Designing a small helical binder for ATP synthase subunit delta

The surface this binder covers is a mostly helical patch on ATP synthase subunit delta from Clostridia, where hydrophobic side chains lie among charged and polar ones. The binder is a 69-residue miniprotein. Everything said here about structures and binding comes from computational prediction, not from measurement.

Target sequence: MSEQNVARRYARALFNIAREQGTAGEFANGLEEVSRTLAENSDFRRVLYHQLIPVREKQKLIDTIFPDINPLLKNFLHLVLAKGRERALPEMAAQFRRLVDQAENILPVEVTSAITLREDILAGLKERLAGITRRNIRLSSRVNPELIGGVVIRLGDRVLDASVKKKLELLGEHLKRA

Starting binder: MSEEEELRERAKEKRELIREEAKKAKASSGGSSAAIEAAEKLEALLPIYMALLARLIIVQRRRRRRRRQ

Predicted structure:
């Protein structure tokens, strides 16, 4: 079974618990923090993914690194380790976030720019997009120094490239600059 | 030297020791005194390494939080 199929199944199961508890955002954030830590630290990946290290020691490591994680999410992570599915954790985080976004009518928006955008510019963009789409906006930003002026905005599956002067009415007219 | 740098160096040192003992165990006949000695050293080293790794990650996460403020 592929990591994608395993991740989808585990993420759905966790989502059902999150719906009952009202904790979907908290669980998404916690999974994403674990996924981010795996991405940033190769020794953590090496240890967590090593088949000869006892599951109990991996569980203790998780508990030590993430002491403030919601107890139900912690139990889920312990189960993933017990079942040997930890390699799918990054995809579980991604699949879980998609389930939460769908259920909460959240439009994920990623802004890529050549330099760091000020927080007031990002806040203004978020408000304008929310007004136009009538959806809750989850805005994230990235810096790509290789961009030649302007910004690239990813709205769900769509990409809008303001650097080629294609712009939503909101970008050119309503983006607040200080 | 920063706490993060010190922890990283100590974790690297233990990782290399673990790698060396694993090489010795692999090169030895199973059940030999050399293989047993290497296995015992690995059992002693692993908890030390995992504790250092946990501390390093905690420090790294705190520094990331401060930079984002």
């Amino acid at each position: 079974m592929s990591e994608q199929n395993v991740a989808r199944r585990y993420a759905r199961a966790l989502f059902n618990i999150a719906r009952e508890q009202g904790t979907a955002g908290e669980f998404a954030n916690g999974l994403e923090e674990v996924s981010r830590t795996l991405a940033e630290n190769s020794d953590f990946r090496r240890v967590l993914y090593h088949q000869l290290i006892p599951v109990r020691e991996k569980q203790k490591l998780i508990d030590t690194i993430f002491p403030d994680i919601n107890p139900l999410l912690k139990n889920f992570l312990h189960l993933v380790l017990a079942k040997g599915r930890e390699r799918a954790l990054p995809e579980m985080a991604a699949q879980f976030r998609r389930l939460v976004d769908q259920a909460e009518n959240i439009l994920p928006v990623e802004v890529t720019s050549a330099i760091t955008l000020r927080e007031d510019i990002l806040a203004g963009l978020k408000e304008r997009l929310a007004g136009i789409t009538r959806r809750n906006i989850r805005l994230s930003s990235r810096v790509n120094p290789e961009l030649i002026g302007g910004v690239v905005i990813r709205l769900g599956d769509r990409v809008l490239d303001a650097s080629v002067k294609k712009k939503l009415e909101l970008l050119g007219e309503h983006l607040k600059r200080a | 030297m920063s706490e993060e740098e010190e922890l990283r160096e100590r974790a690297k040192e233990k990782r290399e020791l673990i790698r060396e003992e694993a090489k010795k165990a692999k090169a030895s006949s199973g059940g030999s005194s050399a293989a047993i000695e290497a296995a015992e050293k690995l059992e002693a080293l692993l908890p030390i390494y995992m504790a250092l790794l946990a501390r390093l990650i905690i420090v790294q996460r705190r520094r990331r939080r401060r930079r984002r403020q």

The binder's second helix supplies most of the starting interface. Its Leu46, Met50, Leu53, Ala54, Ile57 and Ile58 cover a largely nonpolar stretch of the target that includes Phe44, Val47, Ile53, Leu61, Thr64 and Ile65. Farther along, binder Arg61 and Arg64 form salt bridges with target Glu33, and Arg64 also pairs with Glu40. Target Asp43 takes a hydrogen bond from binder Tyr49 and a salt bridge from Arg15, on the binder's first helix. Each variant is made from the best design so far, called the parent sequence, and is compared with it.

I58Y, when placed in the starting binder, favorably shifts predicted binding. Binder Ile58 rests on target Thr64 and Ile65, whereas tyrosine keeps Ile65 and reaches Pro67 in the neighboring loop. Aromatic rings stack well on proline, which may explain the gain. Binder Ala54 also picks up target Leu61, while Tyr49 draws back from Val47. I58Y enters the parent sequence.

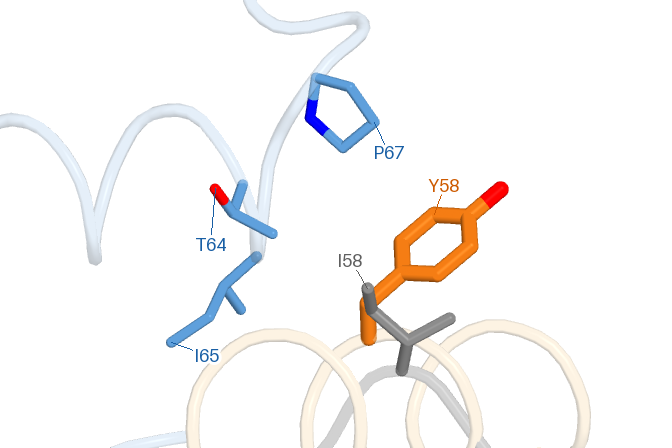
I58Y near target Thr64, Ile65 and Pro67, with the old side chain in gray, the new one in orange and target residues in blue. Each close-up shows one of several predicted models, with close polar atoms joined by dashes; the text follows the consensus of the predictions, so the two can differ.

Y49W weakens predicted binding. Binder Tyr49 now only grazes target Asp43 and Val47, and tryptophan packs against both. However, binder Leu46, Met50 and Leu53 lose their hold on target Ile53, Leu61 and Val47, respectively. The larger ring seems to make its contacts at its neighbors' expense, and Tyr49 stays.

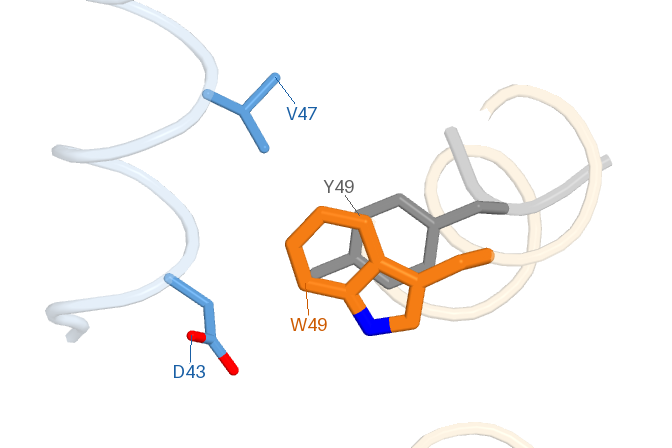
Y49W beside target Asp43 and Val47.

If P47Q is applied to the binder, binding is expected to drop sharply. Binder Pro47 merely brushes target Glu57, yet with glutamine there is no reliable model of the complex. So light a contact does not explain the loss. Proline restricts the backbone and may shape this part of the second helix.

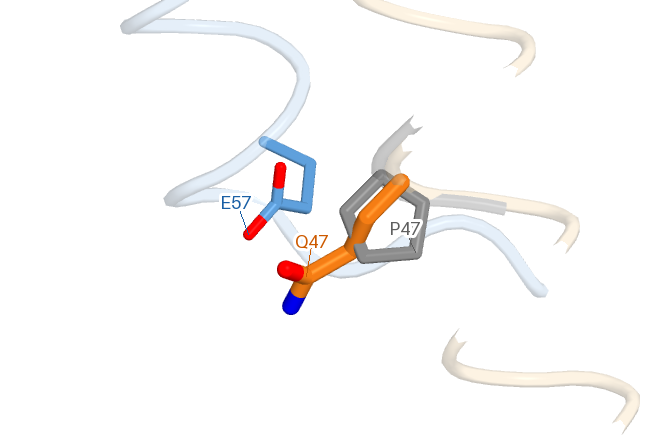
P47Q near target Glu57.

With L53R, the binder is predicted to underperform the parent sequence by a wide margin. Binder Leu53 lies against target Asp43 and Val47, and the arginine variant finds no dependable placement. Although a nearby aspartate might seem to invite a positive charge, a long, charged side chain probably fits poorly where leucine covers the valine.

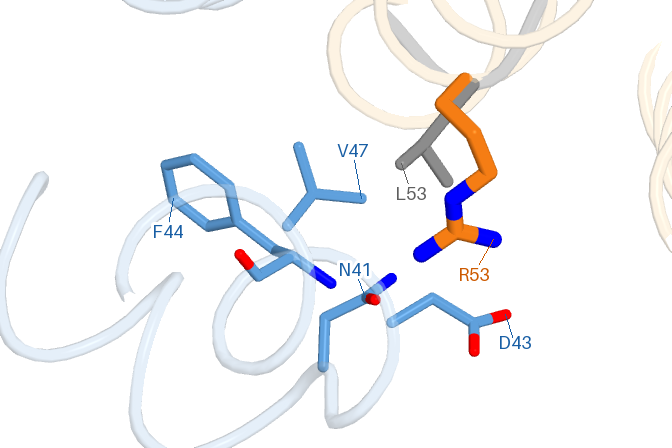
L53R laid onto the earlier design's pose, with target Asn41, Asp43, Phe44 and Val47.

Y49S, placed in the parent sequence, shifts predicted binding very unfavorably. Despite the faint contact of binder Tyr49 with target Asp43 and Val47, serine leaves the binding mode uncertain. Taken with the tryptophan result, this suggests that size matters in both directions, perhaps because tyrosine supports the surrounding binder side chains without crowding them.

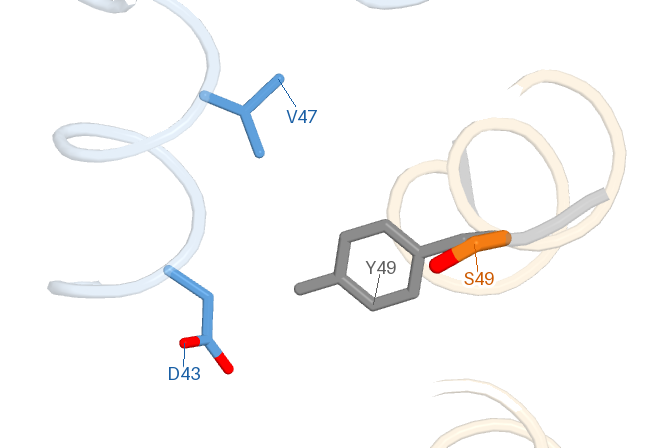
Y49S beside target Asp43 and Val47.

R15M, Y58H and R68K together greatly weaken predicted binding. Binder Met15 cannot keep the salt bridge to target Asp43, and His58 retains target Pro67 but loses Ile65. Lys68 makes no lasting contact, so the potentially repulsive approach of binder Arg68 to target Arg36 disappears. The lost charge pair and reduced packing are both plausible causes, but this variant cannot separate them.

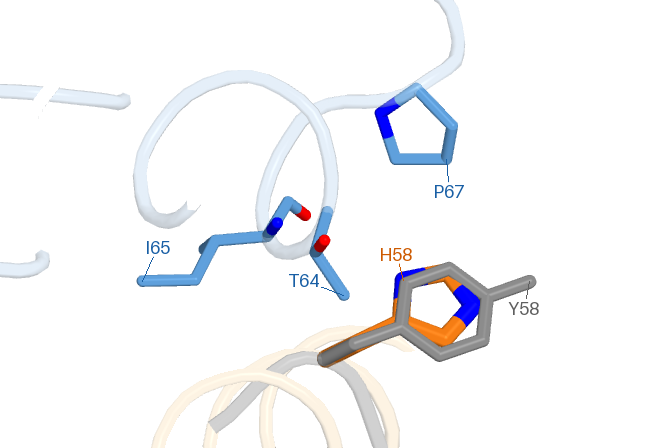
Y58H with target Thr64, Ile65 and Pro67.

If R64Y is introduced, predicted binding falls steeply. Binder Arg64 forms a salt bridge with target Glu40, while tyrosine finds no stable partner. Binder Arg68 also moves away from target Arg36, but any relief from that repulsion is evidently too little. The result points to a need for positive charge at position 64.

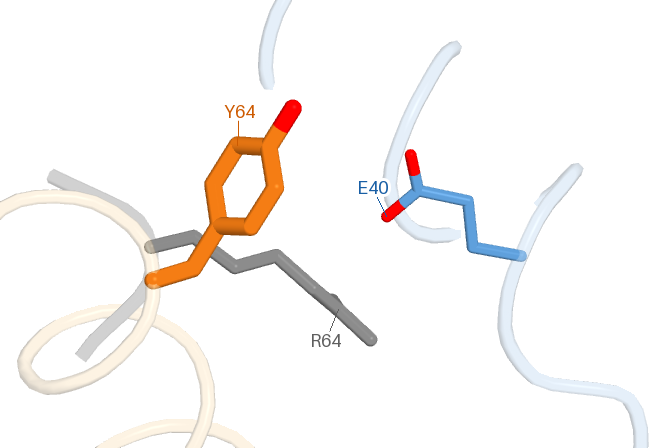
R64Y near target Glu40.

The L53M variant fares far worse than the parent sequence in the prediction. Methionine still touches target Asp43 and Val47, but binder Leu46 loses target Ile53 and binder Ala54 loses target Leu61. Since arginine is also unfavorable here, the position probably depends on leucine's compact, branched shape, and hydrophobicity alone is not enough.

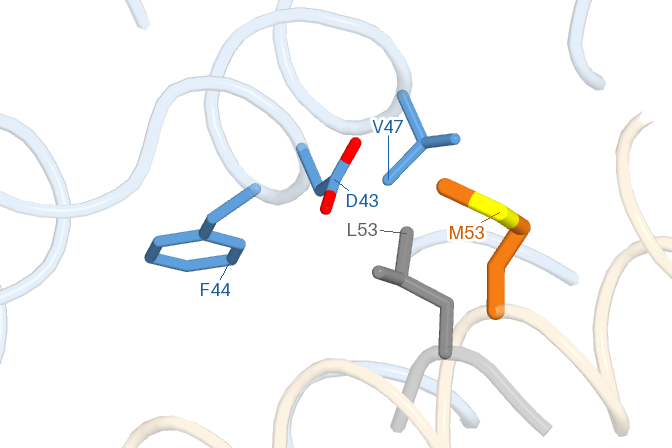
L53M with target Asp43, Phe44 and Val47.

A54T, I57H and R61F, placed together in the parent sequence, turn predicted binding strongly for the worse. In the parent, binder Ala54 meets target Leu61 and Thr64, and Ile57 sits against Asn41, Phe44 and Ile65. Binder Arg61 pairs with target Glu33, packs against Phe66 and hydrogen-bonds to the Ile65 backbone. The variant yields no trustworthy complex. Added bulk, a polar ring on a greasy surface and a lost charge could each contribute.

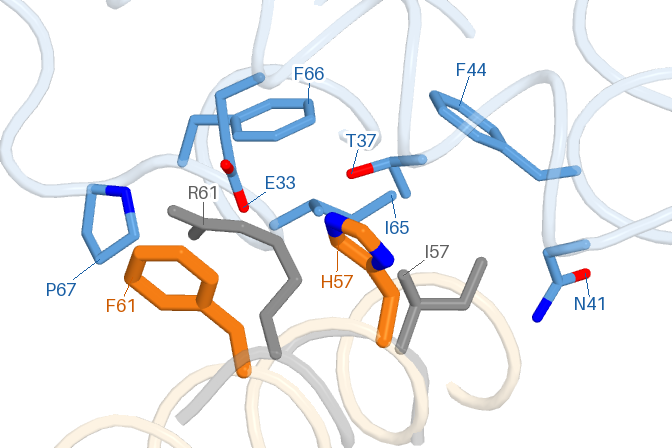
I57H and R61F laid onto the earlier design's pose, with target Glu33, Thr37, Asn41, Phe44, Ile65, Phe66 and Pro67.

A54G strengthens predicted binding. The methyl group of binder Ala54 presses on target Leu61 and Thr64, while glycine only skims these residues and Ile65. Glycine usually destabilizes a helix, and the lighter contacts do not explain the gain by themselves. One possibility is that removing the methyl lets the helix settle more comfortably on the target. A54G is carried forward.

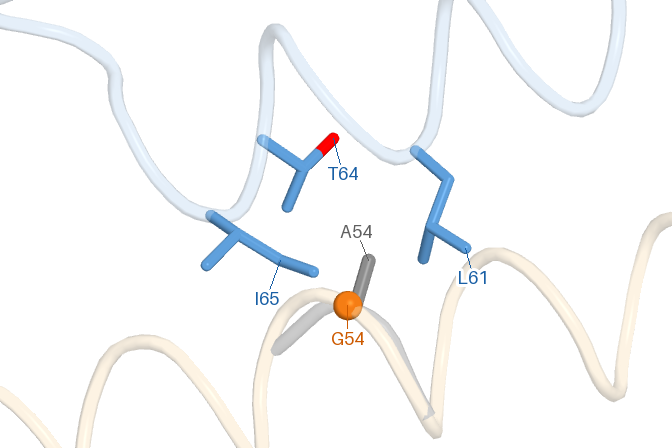
A54G facing target Leu61, Thr64 and Ile65.

If I57F, Y58N and R64L are applied together, binding is expected to decline severely. They replace the binder side chains that cover target Asn41, Phe44, Ile65 and Pro67 and pair with Glu40, and no convincing bound arrangement remains. Losing the charge at position 64 is consistent with the R64Y result, but the changes at 57 and 58 may matter as much.

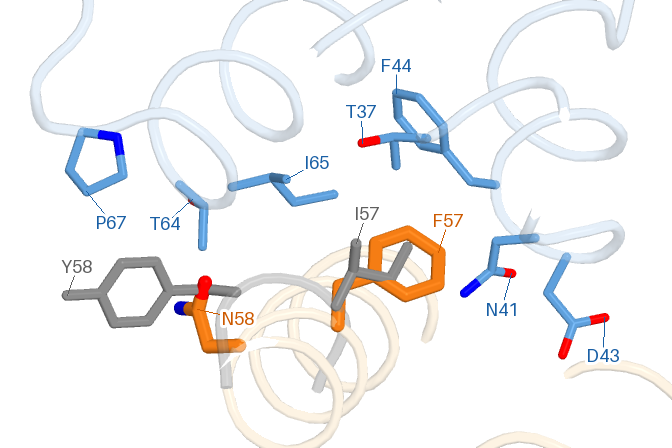
I57F and Y58N with target Thr37, Asn41, Asp43, Phe44, Thr64, Ile65 and Pro67.

With R15K, R61N and R68L, the binder is predicted to outperform the parent sequence. Binder Lys15 preserves the salt bridge to target Asp43, though it lies near the like-charged Arg46. Asn61 gives up the arginine's contacts with target Glu33, Ile65 and Phe66 and hydrogen-bonds to Thr37. Glu33 now pairs with binder Arg64 and Arg65. Leu68 has no persistent contact, removing one positive charge from beside target Arg36, although Arg64 moves close to it. The rearranged polar network may account for the gain, but no single mutation can be credited. All three join the parent sequence.

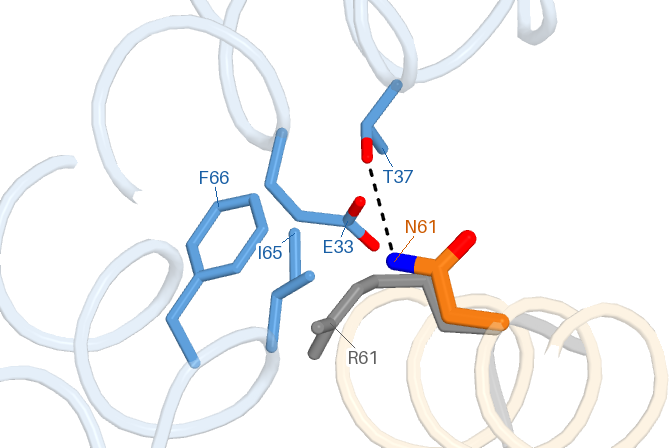
R61N with target Glu33, Thr37, Ile65 and Phe66.

R64K, when placed in the parent sequence, leaves predicted binding about where it was. Lysine keeps the salt bridge to target Glu40 but loses Glu33, and it no longer sits against Arg36. Binder Gln60 also loses its hydrogen bond to target Asn41. Compared with tyrosine, lysine suggests that a positive charge facing Glu40 is the main requirement. With no clear gain, Arg64 remains.

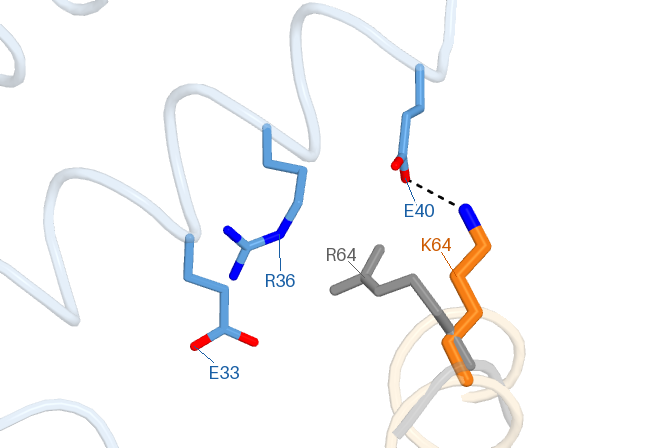
R64K with target Glu33, Arg36 and Glu40.

K12E leaves predicted binding essentially unchanged. Lys12, on the binder's first helix, has no consistent contact with the target, and glutamate brings a negative charge near target Asp43. Any repulsion appears mild, perhaps because the position is peripheral. The mutation is not adopted.

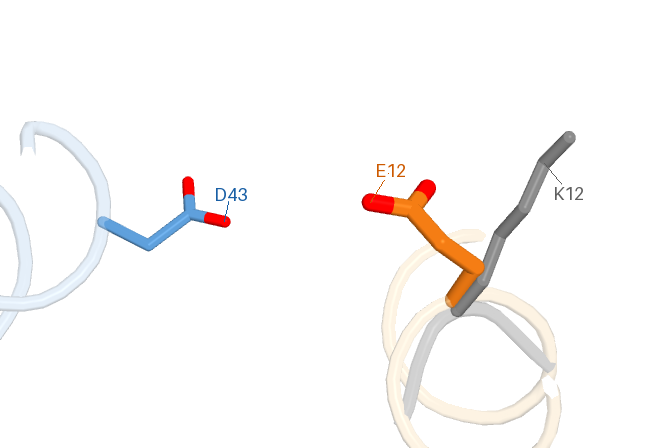
K12E near target Asp43.

If M50Y is applied to the binder, binding is expected to stay roughly flat. Binder Met50 spans target Val47, Ile53, Glu57 and Leu61, and tyrosine keeps all but Leu61. Binder Leu46, Pro47 and Leu53 also lose contacts. The ring's broad surface may compensate for these losses, but Met50 is retained.

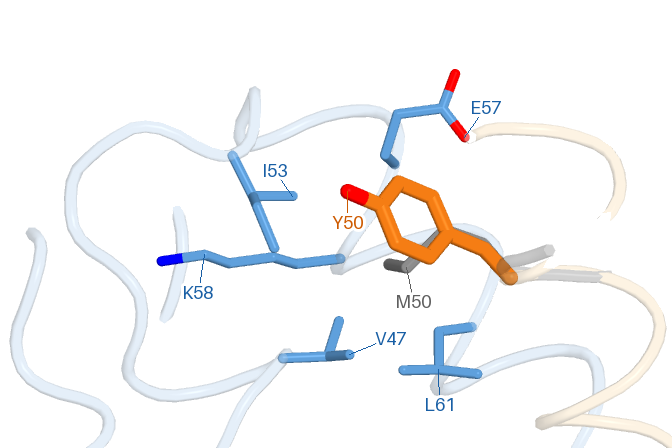
M50Y with target Val47, Ile53, Glu57, Lys58 and Leu61.

Carrying L53Y, I57T and N61D, the binder falls far short of the parent sequence in the prediction. Binder Leu53 and Ile57 cover target Val47, Phe44 and Ile65, and Asn61 bonds to Thr37; the variant has no well-defined position on the target. Tyrosine may be too bulky, threonine too small and polar, and aspartate repelled by target Glu33, but their effects cannot be told apart.

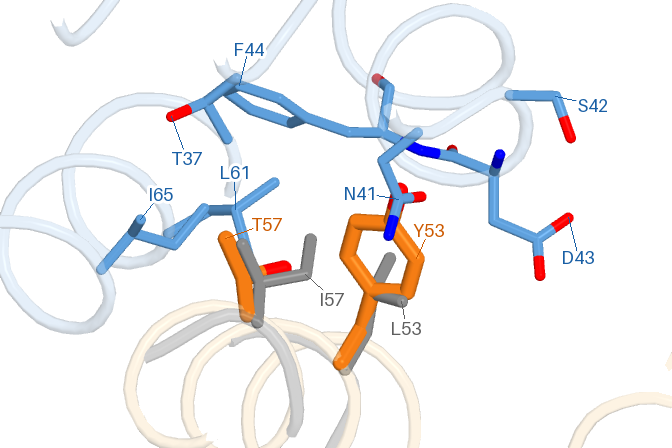
L53Y and I57T laid onto the earlier design's pose, with target Thr37, Asn41, Ser42, Asp43, Phe44, Leu61 and Ile65.

The best design overall carries R15K, A54G, I58Y, R61N and R68L. It is predicted to bind far better than the starting binder, and its interface is modelled with confidence.

Final binder: MSEEEELRERAKEKKELIREEAKKAKASSGGSSAAIEAAEKLEALLPIYMALLGRLIYVQNRRRRRRLQ

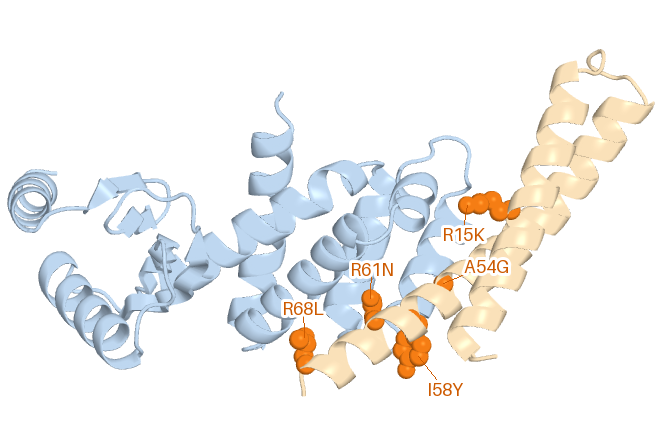
The whole final complex, with the target in pale blue, the binder in pale orange and the side chains that differ from the start as orange spheres.

For this target, the predictions favor a helix with closely fitted hydrophobic side chains: leucine at binder position 53 over target Val47, methionine or tyrosine at 50 over target Val47 and Ile53, and tyrosine at 58 against Ile65 and Pro67. Binder Ile57 covers Phe44 and Ile65, though it is never changed alone. Glycine is preferred to alanine at 54, and binder Pro47 and Tyr49 are worth keeping despite their light contacts.

Around this core, the predictions favor arginine or lysine at binder position 64 facing target Glu40. The best design also sets binder Lys15 against Asp43, Asn61 against Thr37 and Arg65 against Glu33, with less direct evidence for each. They argue against removing the charge at 64, replacing Leu53 even with methionine, and making position 49 much larger or smaller, since a new contact is of little use when it unsettles those around it.